# Tuning a nanobody against a VapC toxin

The target is a VapC family toxin from a type II toxin-antitoxin system of Nevskiaceae.

Target sequence: MAVAVVDCSAFIACTLPDERPPPALPQALARVDFVVPALWPTEVANALWVALRKGRADDITLEVARRSLRSRTIEIEPSSIDRSLGDTLALAQRHQLTVYDASYLELALRRRIPLATLDEALAAAAAKVGVARL

Starting nanobody: QVQLVESGGGLVQAGGSLRLSCAASGSTSNIELTGWYRQAPGKQRELVAAIFDGDFLYYADSVKGRFTLSRDNAKNTVYLQMNSLKPEDTAVYYCNVWDGTWYWGQGTQVTVSS

A model of the two together, with the target as the first chain:
Amino acid sequence: MAVAVVDCSAFIACTLPDERPPPALPQALARVDFVVPALWPTEVANALWVALRKGRADDITLEVARRSLRSRTIEIEPSSIDRSLGDTLALAQRHQLTVYDASYLELALRRRIPLATLDEALAAAAAKVGVARL
Amino acid sequence: QVQLVESGGGLVQAGGSLRLSCAASGSTSNIELTGWYRQAPGKQRELVAAIFDGDFLYYADSVKGRFTLSRDNAKNTVYLQMNSLKPEDTAVYYCNVWDGTWYWGQGTQVTVSS
Repeated sequence: MAVAVVDCSAFIACTLPDERPPPALPQALARVDFVVPALWPTEVANALWVALRKGRADDITLEVARRSLRSRTIEIEPSSIDRSLGDTLALAQRHQLTVYDASYLELALRRRIPLATLDEALAAAAAKVGVARL
Repeated sequence: QVQLVESGGGLVQAGGSLRLSCAASGSTSNIELTGWYRQAPGKQRELVAAIFDGDFLYYADSVKGRFTLSRDNAKNTVYLQMNSLKPEDTAVYYCNVWDGTWYWGQGTQVTVSS
């Protein structure tokens, strides 16, 4: 099974019923195992909770999310102070990203795998450093 | 791509019954989830009922005991049997399915007169 770094924005866009992701994104996500930074599970949980509070999601949305996560392999990379203050921070400074967004880019670069994101700044940075977009 | 066609709406007197159908077609794997939502004029769309493949059924409190979901896997169709209809059930009813993303039907009007 191919692998990709999948950020929170890409996953949430396929999971919320009021989102209209690019048509190719759901199919692309179905064909890969996920590799994600340690913050990813917290980001996903928070996005779902925010959606619930705003009435954009309901119990059926949560069940969809649980089933989607249960049906695939998700590799969660441990955090590292050295990596965070080293290569990740350097990428954030060079490309004017948050450190959180840069962690997705650093992971994709280090693992030599594509990145799925709907964040335009992150996608542009990925293109500049030769990370393929999923 | 999944395409959904709702049917079975119409005008009915209070206390009457209707059966809505949600037929799915298109290039897809087995659809695991079908949901029914309704939207009355000036209100937000609300979840009415949902069926997950082999797991459980959901009904909103306002329709429990009156509405029943069933599935015909051979026809890839989910039915919503609506009994003991009340004027407050008047709405456009939409089905949706999740198959890697959400797909919605165009809706079918249900009008319940006093």

The site is largely helical, with adjoining loops. It includes target residues from Ala13 to Ala30 and from Asp58 to Ser68. Numbering is sequential along each chain, not by an antibody scheme. All structures and binding effects here are computed and would need checking by experiment.

## 1. Positions 33 and 100

Glutamine in place of Leu33 (CDR1), with leucine in place of Gly100 (CDR3), is predicted to strengthen binding. Glycine only grazes the target, whereas leucine rests against its Pro26, Gln27 and Ala30. Position 33 meets target Ile60 either way, so the added nonpolar contact is a plausible, though unisolated, cause. This mutant becomes the parent sequence, on which further changes are made.

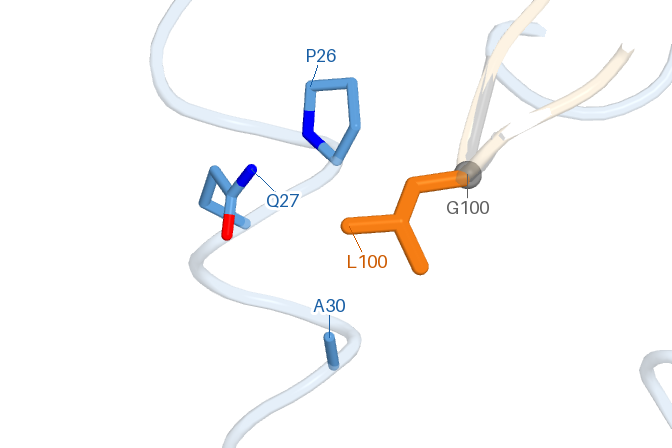
Leucine (new, orange) in place of Gly100 (old, gray), with target Pro26, Gln27 and Ala30 (blue). Here and below, any dashes link polar atoms that lie close in one sampled model; only those that persist from model to model count as bonds in the text.

## 2. Positions 53 and 100

With serine in place of Asp53 (CDR2) and isoleucine in place of Leu100, predicted binding is weaker. Serine gains hydrogen bonds to target Arg67, and isoleucine keeps leucine's partners, so the contacts do not explain the decline. The parent sequence stays.

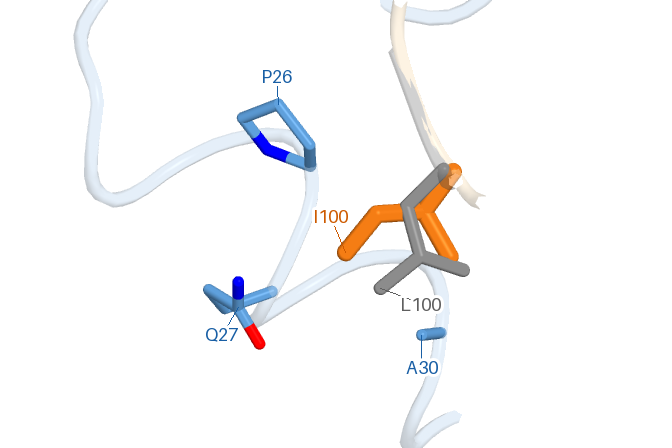
Isoleucine in place of Leu100, with target Pro26, Gln27 and Ala30.

## 3. Positions 50, 56, 100 and 101

This mutant has glycine in place of Ala50, aspartate in place of Phe56, valine in place of Leu100 and serine in place of Thr101. Predicted binding is greatly reduced, and none is kept. The old side chains touch target Ile60 or the Pro26 patch, so trimming them all may remove too much nonpolar surface, but the model finds no reliable complex to inspect.

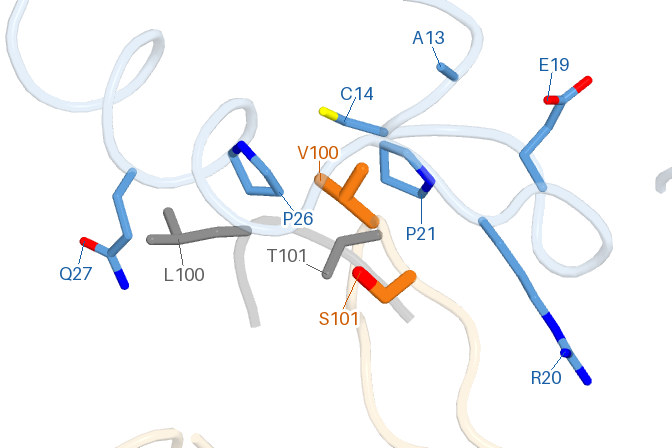
Valine in place of Leu100 and serine in place of Thr101, overlaid on the parent's pose near target Cys14, Pro26 and Gln27.

## 4. Positions 52 and 54

Isoleucine in place of Phe52 and aspartate in place of Gly54, both in CDR2, improve predicted binding. Isoleucine retains target Glu63, Val64 and Arg67 and adds Ile60, while aspartate has no stable partner. Binder Trp98 trades its hydrogen bond to target Cys14 for packing against Cys14 and Thr15. Neither change can be credited alone, and both enter the parent sequence.

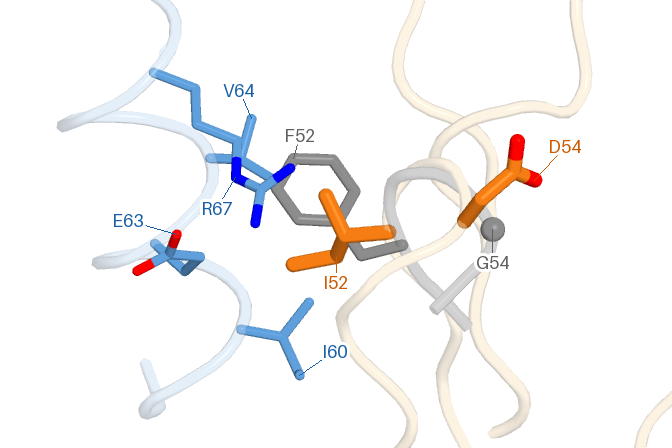
Isoleucine in place of Phe52 and aspartate in place of Gly54, with target Ile60, Glu63, Val64 and Arg67.

## 5. Positions 55 and 100 to 102

Tryptophan in place of Asp55, isoleucine in place of Leu100, and tyrosine in place of both Thr101 and Trp102 make the nanobody far less likely to bind, by the model. Its placement is uncertain. In the parent sequence, which stands, Asp55 pairs with target Arg67, while Thr101 and Trp102 hydrogen-bond to the target backbone at Cys14 and Thr15. The replacements probably cannot reproduce these interactions.

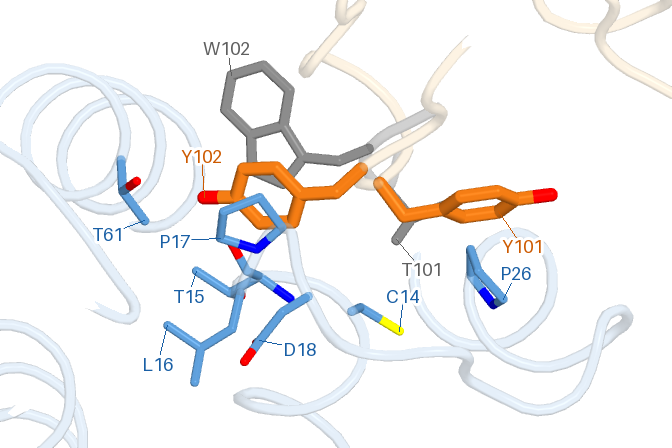
Tyrosines in place of Thr101 and Trp102, overlaid on the parent's pose near target Cys14, Thr15 and Pro17.

## 6. Positions 52 and 98

With phenylalanine in place of Ile52 and histidine in place of Trp98 (CDR3), predicted binding is stronger. Phenylalanine keeps isoleucine's partners, and histidine restores the hydrogen bond to the target's Cys14 backbone, perhaps because its smaller ring aligns more easily. Binder Asp54 also takes over from Asp55 in pairing with target Arg67. Both changes carry forward.

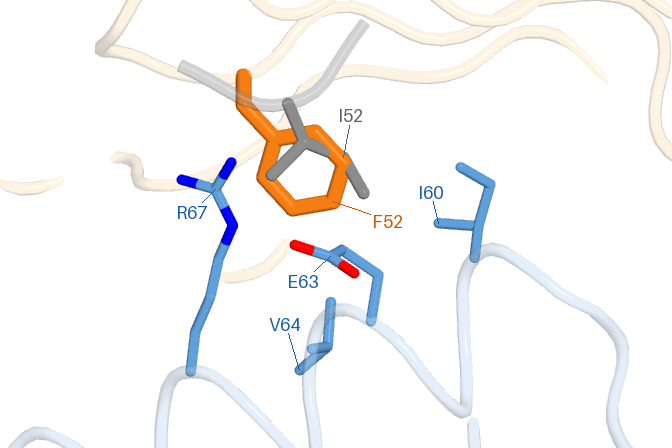
Phenylalanine in place of Ile52, with target Ile60, Glu63, Val64 and Arg67.

## 7. Positions 52 and 98

Methionine in place of Phe52, with leucine in place of His98, is predicted to weaken binding greatly. Flexible methionine misses target Glu63 and Val64, which the flat ring covers. Leucine still meets Val64, but its side chain cannot hydrogen-bond to target Cys14. Both changes are dropped.

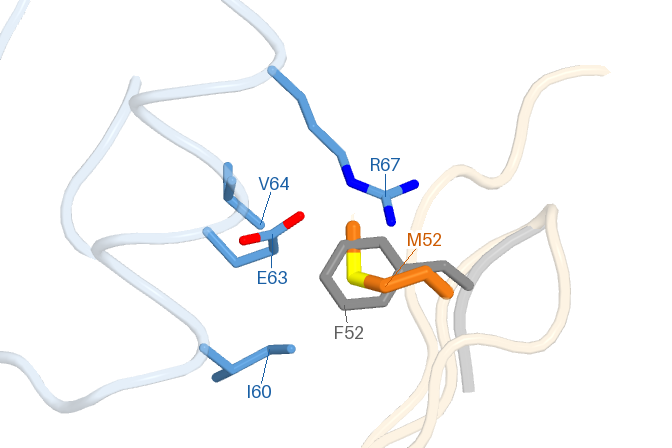
Methionine in place of Phe52, with target Ile60, Glu63, Val64 and Arg67.

## 8. Positions 100 and 101

Isoleucine in place of both Leu100 and Thr101 sharply reduces predicted binding. Position 100 loses target Gln27 and Ala30, while position 101 gains target Cys14 and Pro21 but gives up its hydroxyl. Adjacent isoleucines, branching close to the backbone, may fit this loop poorly. The parent sequence remains.

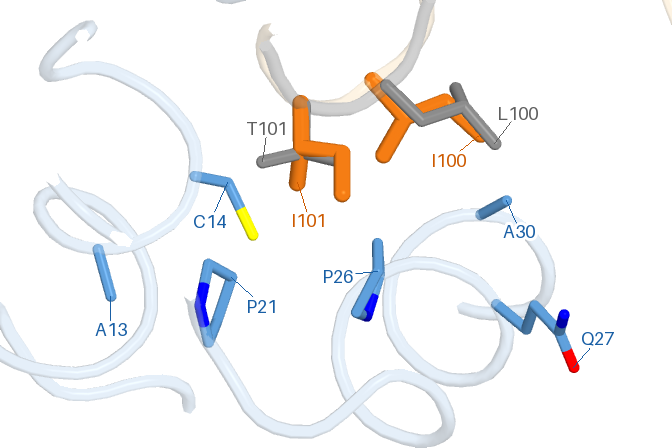
Isoleucines in place of Leu100 and Thr101, with target Cys14, Pro21, Pro26, Gln27 and Ala30.

## 9. Positions 54 and 101

With glutamate in place of Asp54 and asparagine in place of Thr101, predicted binding is much weaker. Despite its equal charge, the longer glutamate loses the salt bridge to target Arg67. Asparagine still touches target Pro26, but binder Leu100 leaves that proline and binder His98 loses its hydrogen bond, suggesting a shifted CDR3. Neither change is kept.

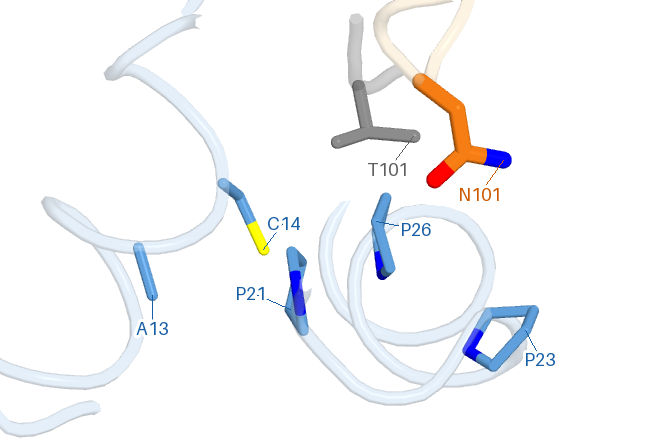
Asparagine in place of Thr101, with target Cys14, Pro21 and Pro26.

## 10. Positions 32, 33, 56 and 58

This mutant puts leucine in place of Glu32, valine in place of Gln33, glutamate in place of Phe56 and histidine in place of Tyr58. Predicted binding is improved, and all four join the parent sequence.

In CDR1, Leu32 settles against target Val64 and Arg67, which its predecessor only brushes, while Val33 eases away from target Ile60. In CDR2, His58 keeps the Ile60 contact, and Glu56 forms a salt bridge with Arg67 despite lying near the target's negative Glu63. The new packing and charge pairing may outweigh that repulsion.

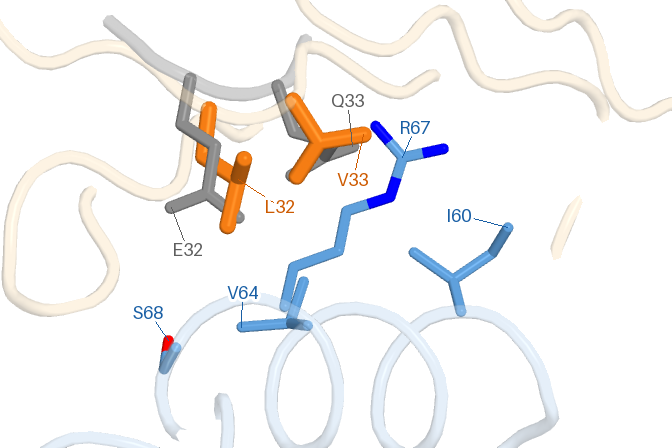
Leucine in place of Glu32 and valine in place of Gln33, with target Ile60, Val64 and Arg67.

## 11. Positions 33 and 50

Glutamate in place of Val33 and arginine in place of Ala50 leave predicted binding far weaker, and both are discarded. No dependable arrangement emerges. Both original residues lie by target Ile60, a nonpolar surface that would probably not repay the cost of stripping water from charged groups.

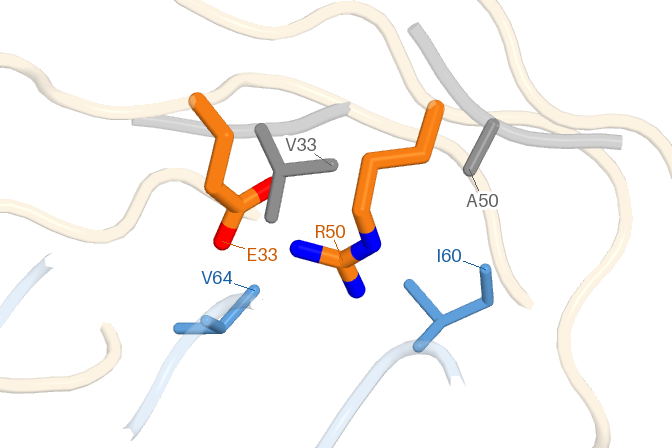
Glutamate in place of Val33 and arginine in place of Ala50, with target Ile60 and Val64.

## 12. Positions 33 and 50

With phenylalanine in place of Val33 and proline in place of Ala50, the nanobody is much less likely to bind, by the model. The new ring lies against target Ile60 and Val64, but binder Phe52 loses Val64, and framework Tyr37 loses its hydrogen bond and packing with target Asp58. Added bulk or proline's constrained backbone may displace these neighbours. The parent sequence stands.

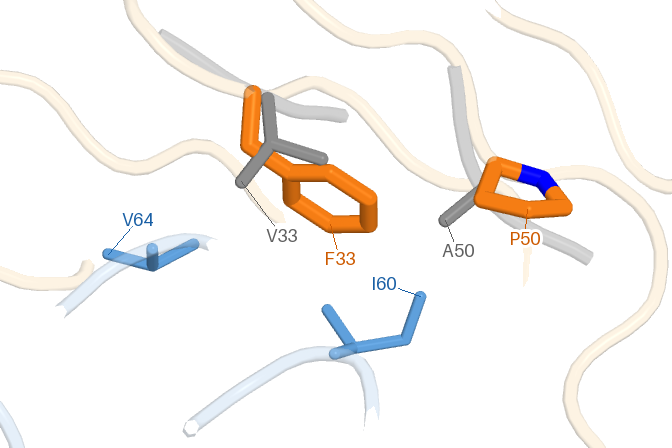
Phenylalanine in place of Val33 and proline in place of Ala50, with target Ile60 and Val64.

## 13. Positions 98 and 100

Tyrosine in place of His98 and glycine in place of Leu100 leave predicted binding essentially unchanged. Tyrosine preserves the hydrogen bond to target Cys14 and the contact with target Val64, while glycine gives up most contact with the Pro26 patch. Either tyrosine compensates, or leucine matters less than its contacts suggest. The parent sequence is retained.

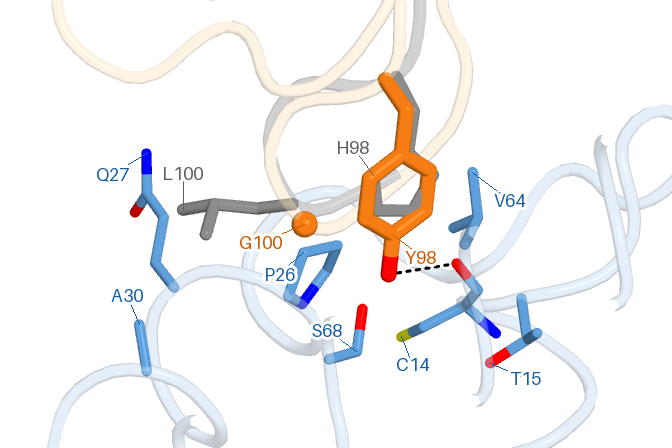
Tyrosine in place of His98 and glycine in place of Leu100, with target Cys14, Pro26 and Val64.

## 14. Positions 52, 58, 100 and 101

Aspartate in place of Phe52, methionine in place of His58, tryptophan in place of Leu100 and valine in place of Thr101 are predicted to weaken binding severely. Tryptophan spreads to target Phe11, Leu29 and Phe34, among others, but aspartate brings negative charge beside target Glu63. Binder Glu56 also loses its salt bridge, and framework Trp104 its hydrogen bond to target Pro17. These costs seem to exceed the benefit of wider contact, and the mutant is set aside.

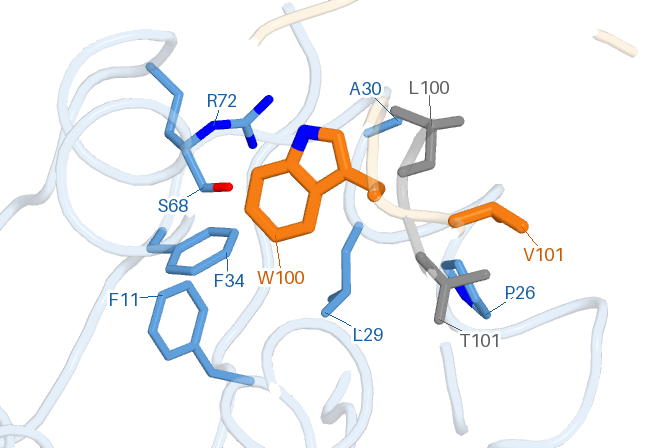
Tryptophan in place of Leu100 and valine in place of Thr101, with target Phe11, Pro26, Leu29 and Phe34.

## 15. Positions 54 and 98

With threonine in place of Asp54 and methionine in place of His98, predicted binding is reduced. Neutral threonine forfeits the salt bridge to target Arg67, and methionine keeps target Val64 but not the hydrogen bond to Cys14. Either loss could be responsible, and neither change carries forward.

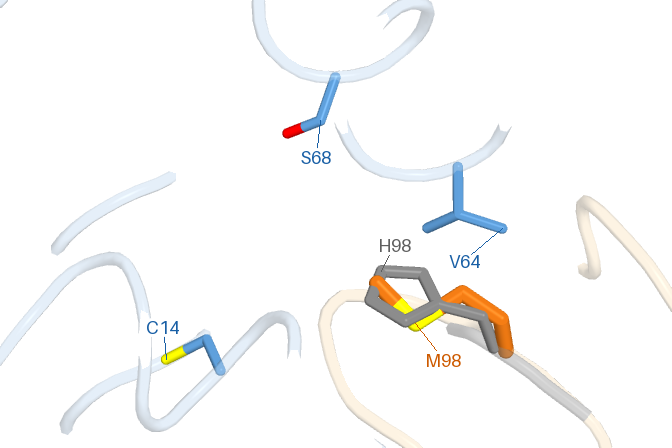
Methionine in place of His98, with target Cys14, Val64 and Ser68.

## 16. Positions 32 and 50

Alanine in place of Leu32 and arginine in place of Ala50 greatly weaken predicted binding. The short alanine no longer holds target Val64 and Arg67. Arginine touches target Ile60 but may crowd its neighbours, since binder Phe52 loses Ile60 and binder Tyr37 loses target Asp58. The parent sequence stays.

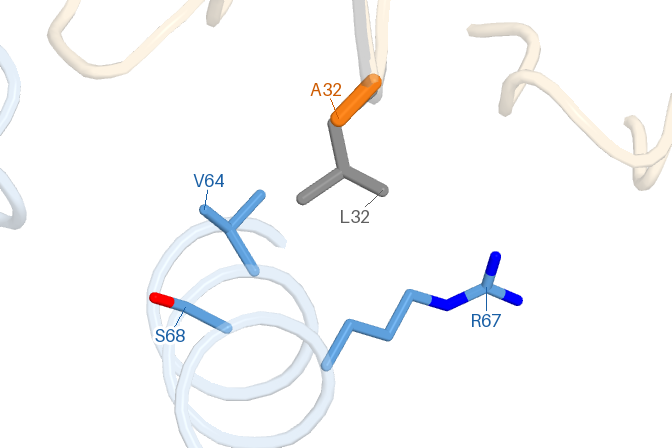
Alanine in place of Leu32, with target Val64, Arg67 and Ser68.

## The final design and what the target favors

Mutant 10 is the best design, with predicted binding far stronger than at the start. It differs from the starting nanobody by Leu32, Val33, Asp54, Glu56, His58, His98 and Leu100.

Final sequence: QVQLVESGGGLVQAGGSLRLSCAASGSTSNILVTGWYRQAPGKQRELVAAIFDDDELHYADSVKGRFTLSRDNAKNTVYLQMNSLKPEDTAVYYCNVHDLTWYWGQGTQVTVSS

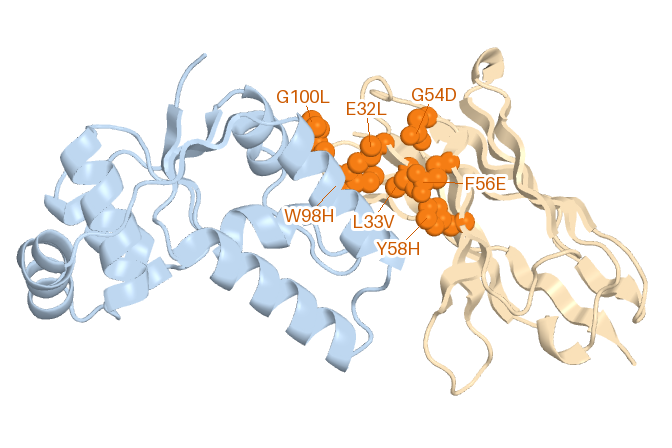
The final complex, with the target pale blue, the binder pale orange and side chains that differ from the start as orange spheres.

Every mutant combines changes, so preferences at single positions are inferences. Over target Ile60 and Val64, the predictions favor nonpolar cover from binder Leu32, Leu47, a small Ala50 and a substantial hydrophobic residue such as Phe52. Around target Arg67, they favor the negative charges of binder Asp53, Asp54 and Glu56.

The target backbone at Cys14, Thr15 and Pro17 suits hydrogen-bonding rings: histidine or perhaps tyrosine at binder position 98, followed by Trp102 and Trp104. Framework Tyr37 adds a hydrogen bond to target Asp58. Binder Thr101 and Leu100 cover the Pro26 patch, although the leucine may be dispensable.

The predictions argue against arginine or proline at binder position 50, negative charge or a large ring at 33, an acid at 52, nonpolar chains at 98, and replacing Asp54 or Thr101. They also disfavor extra contact that comes at the expense of existing hydrogen bonds and salt bridges.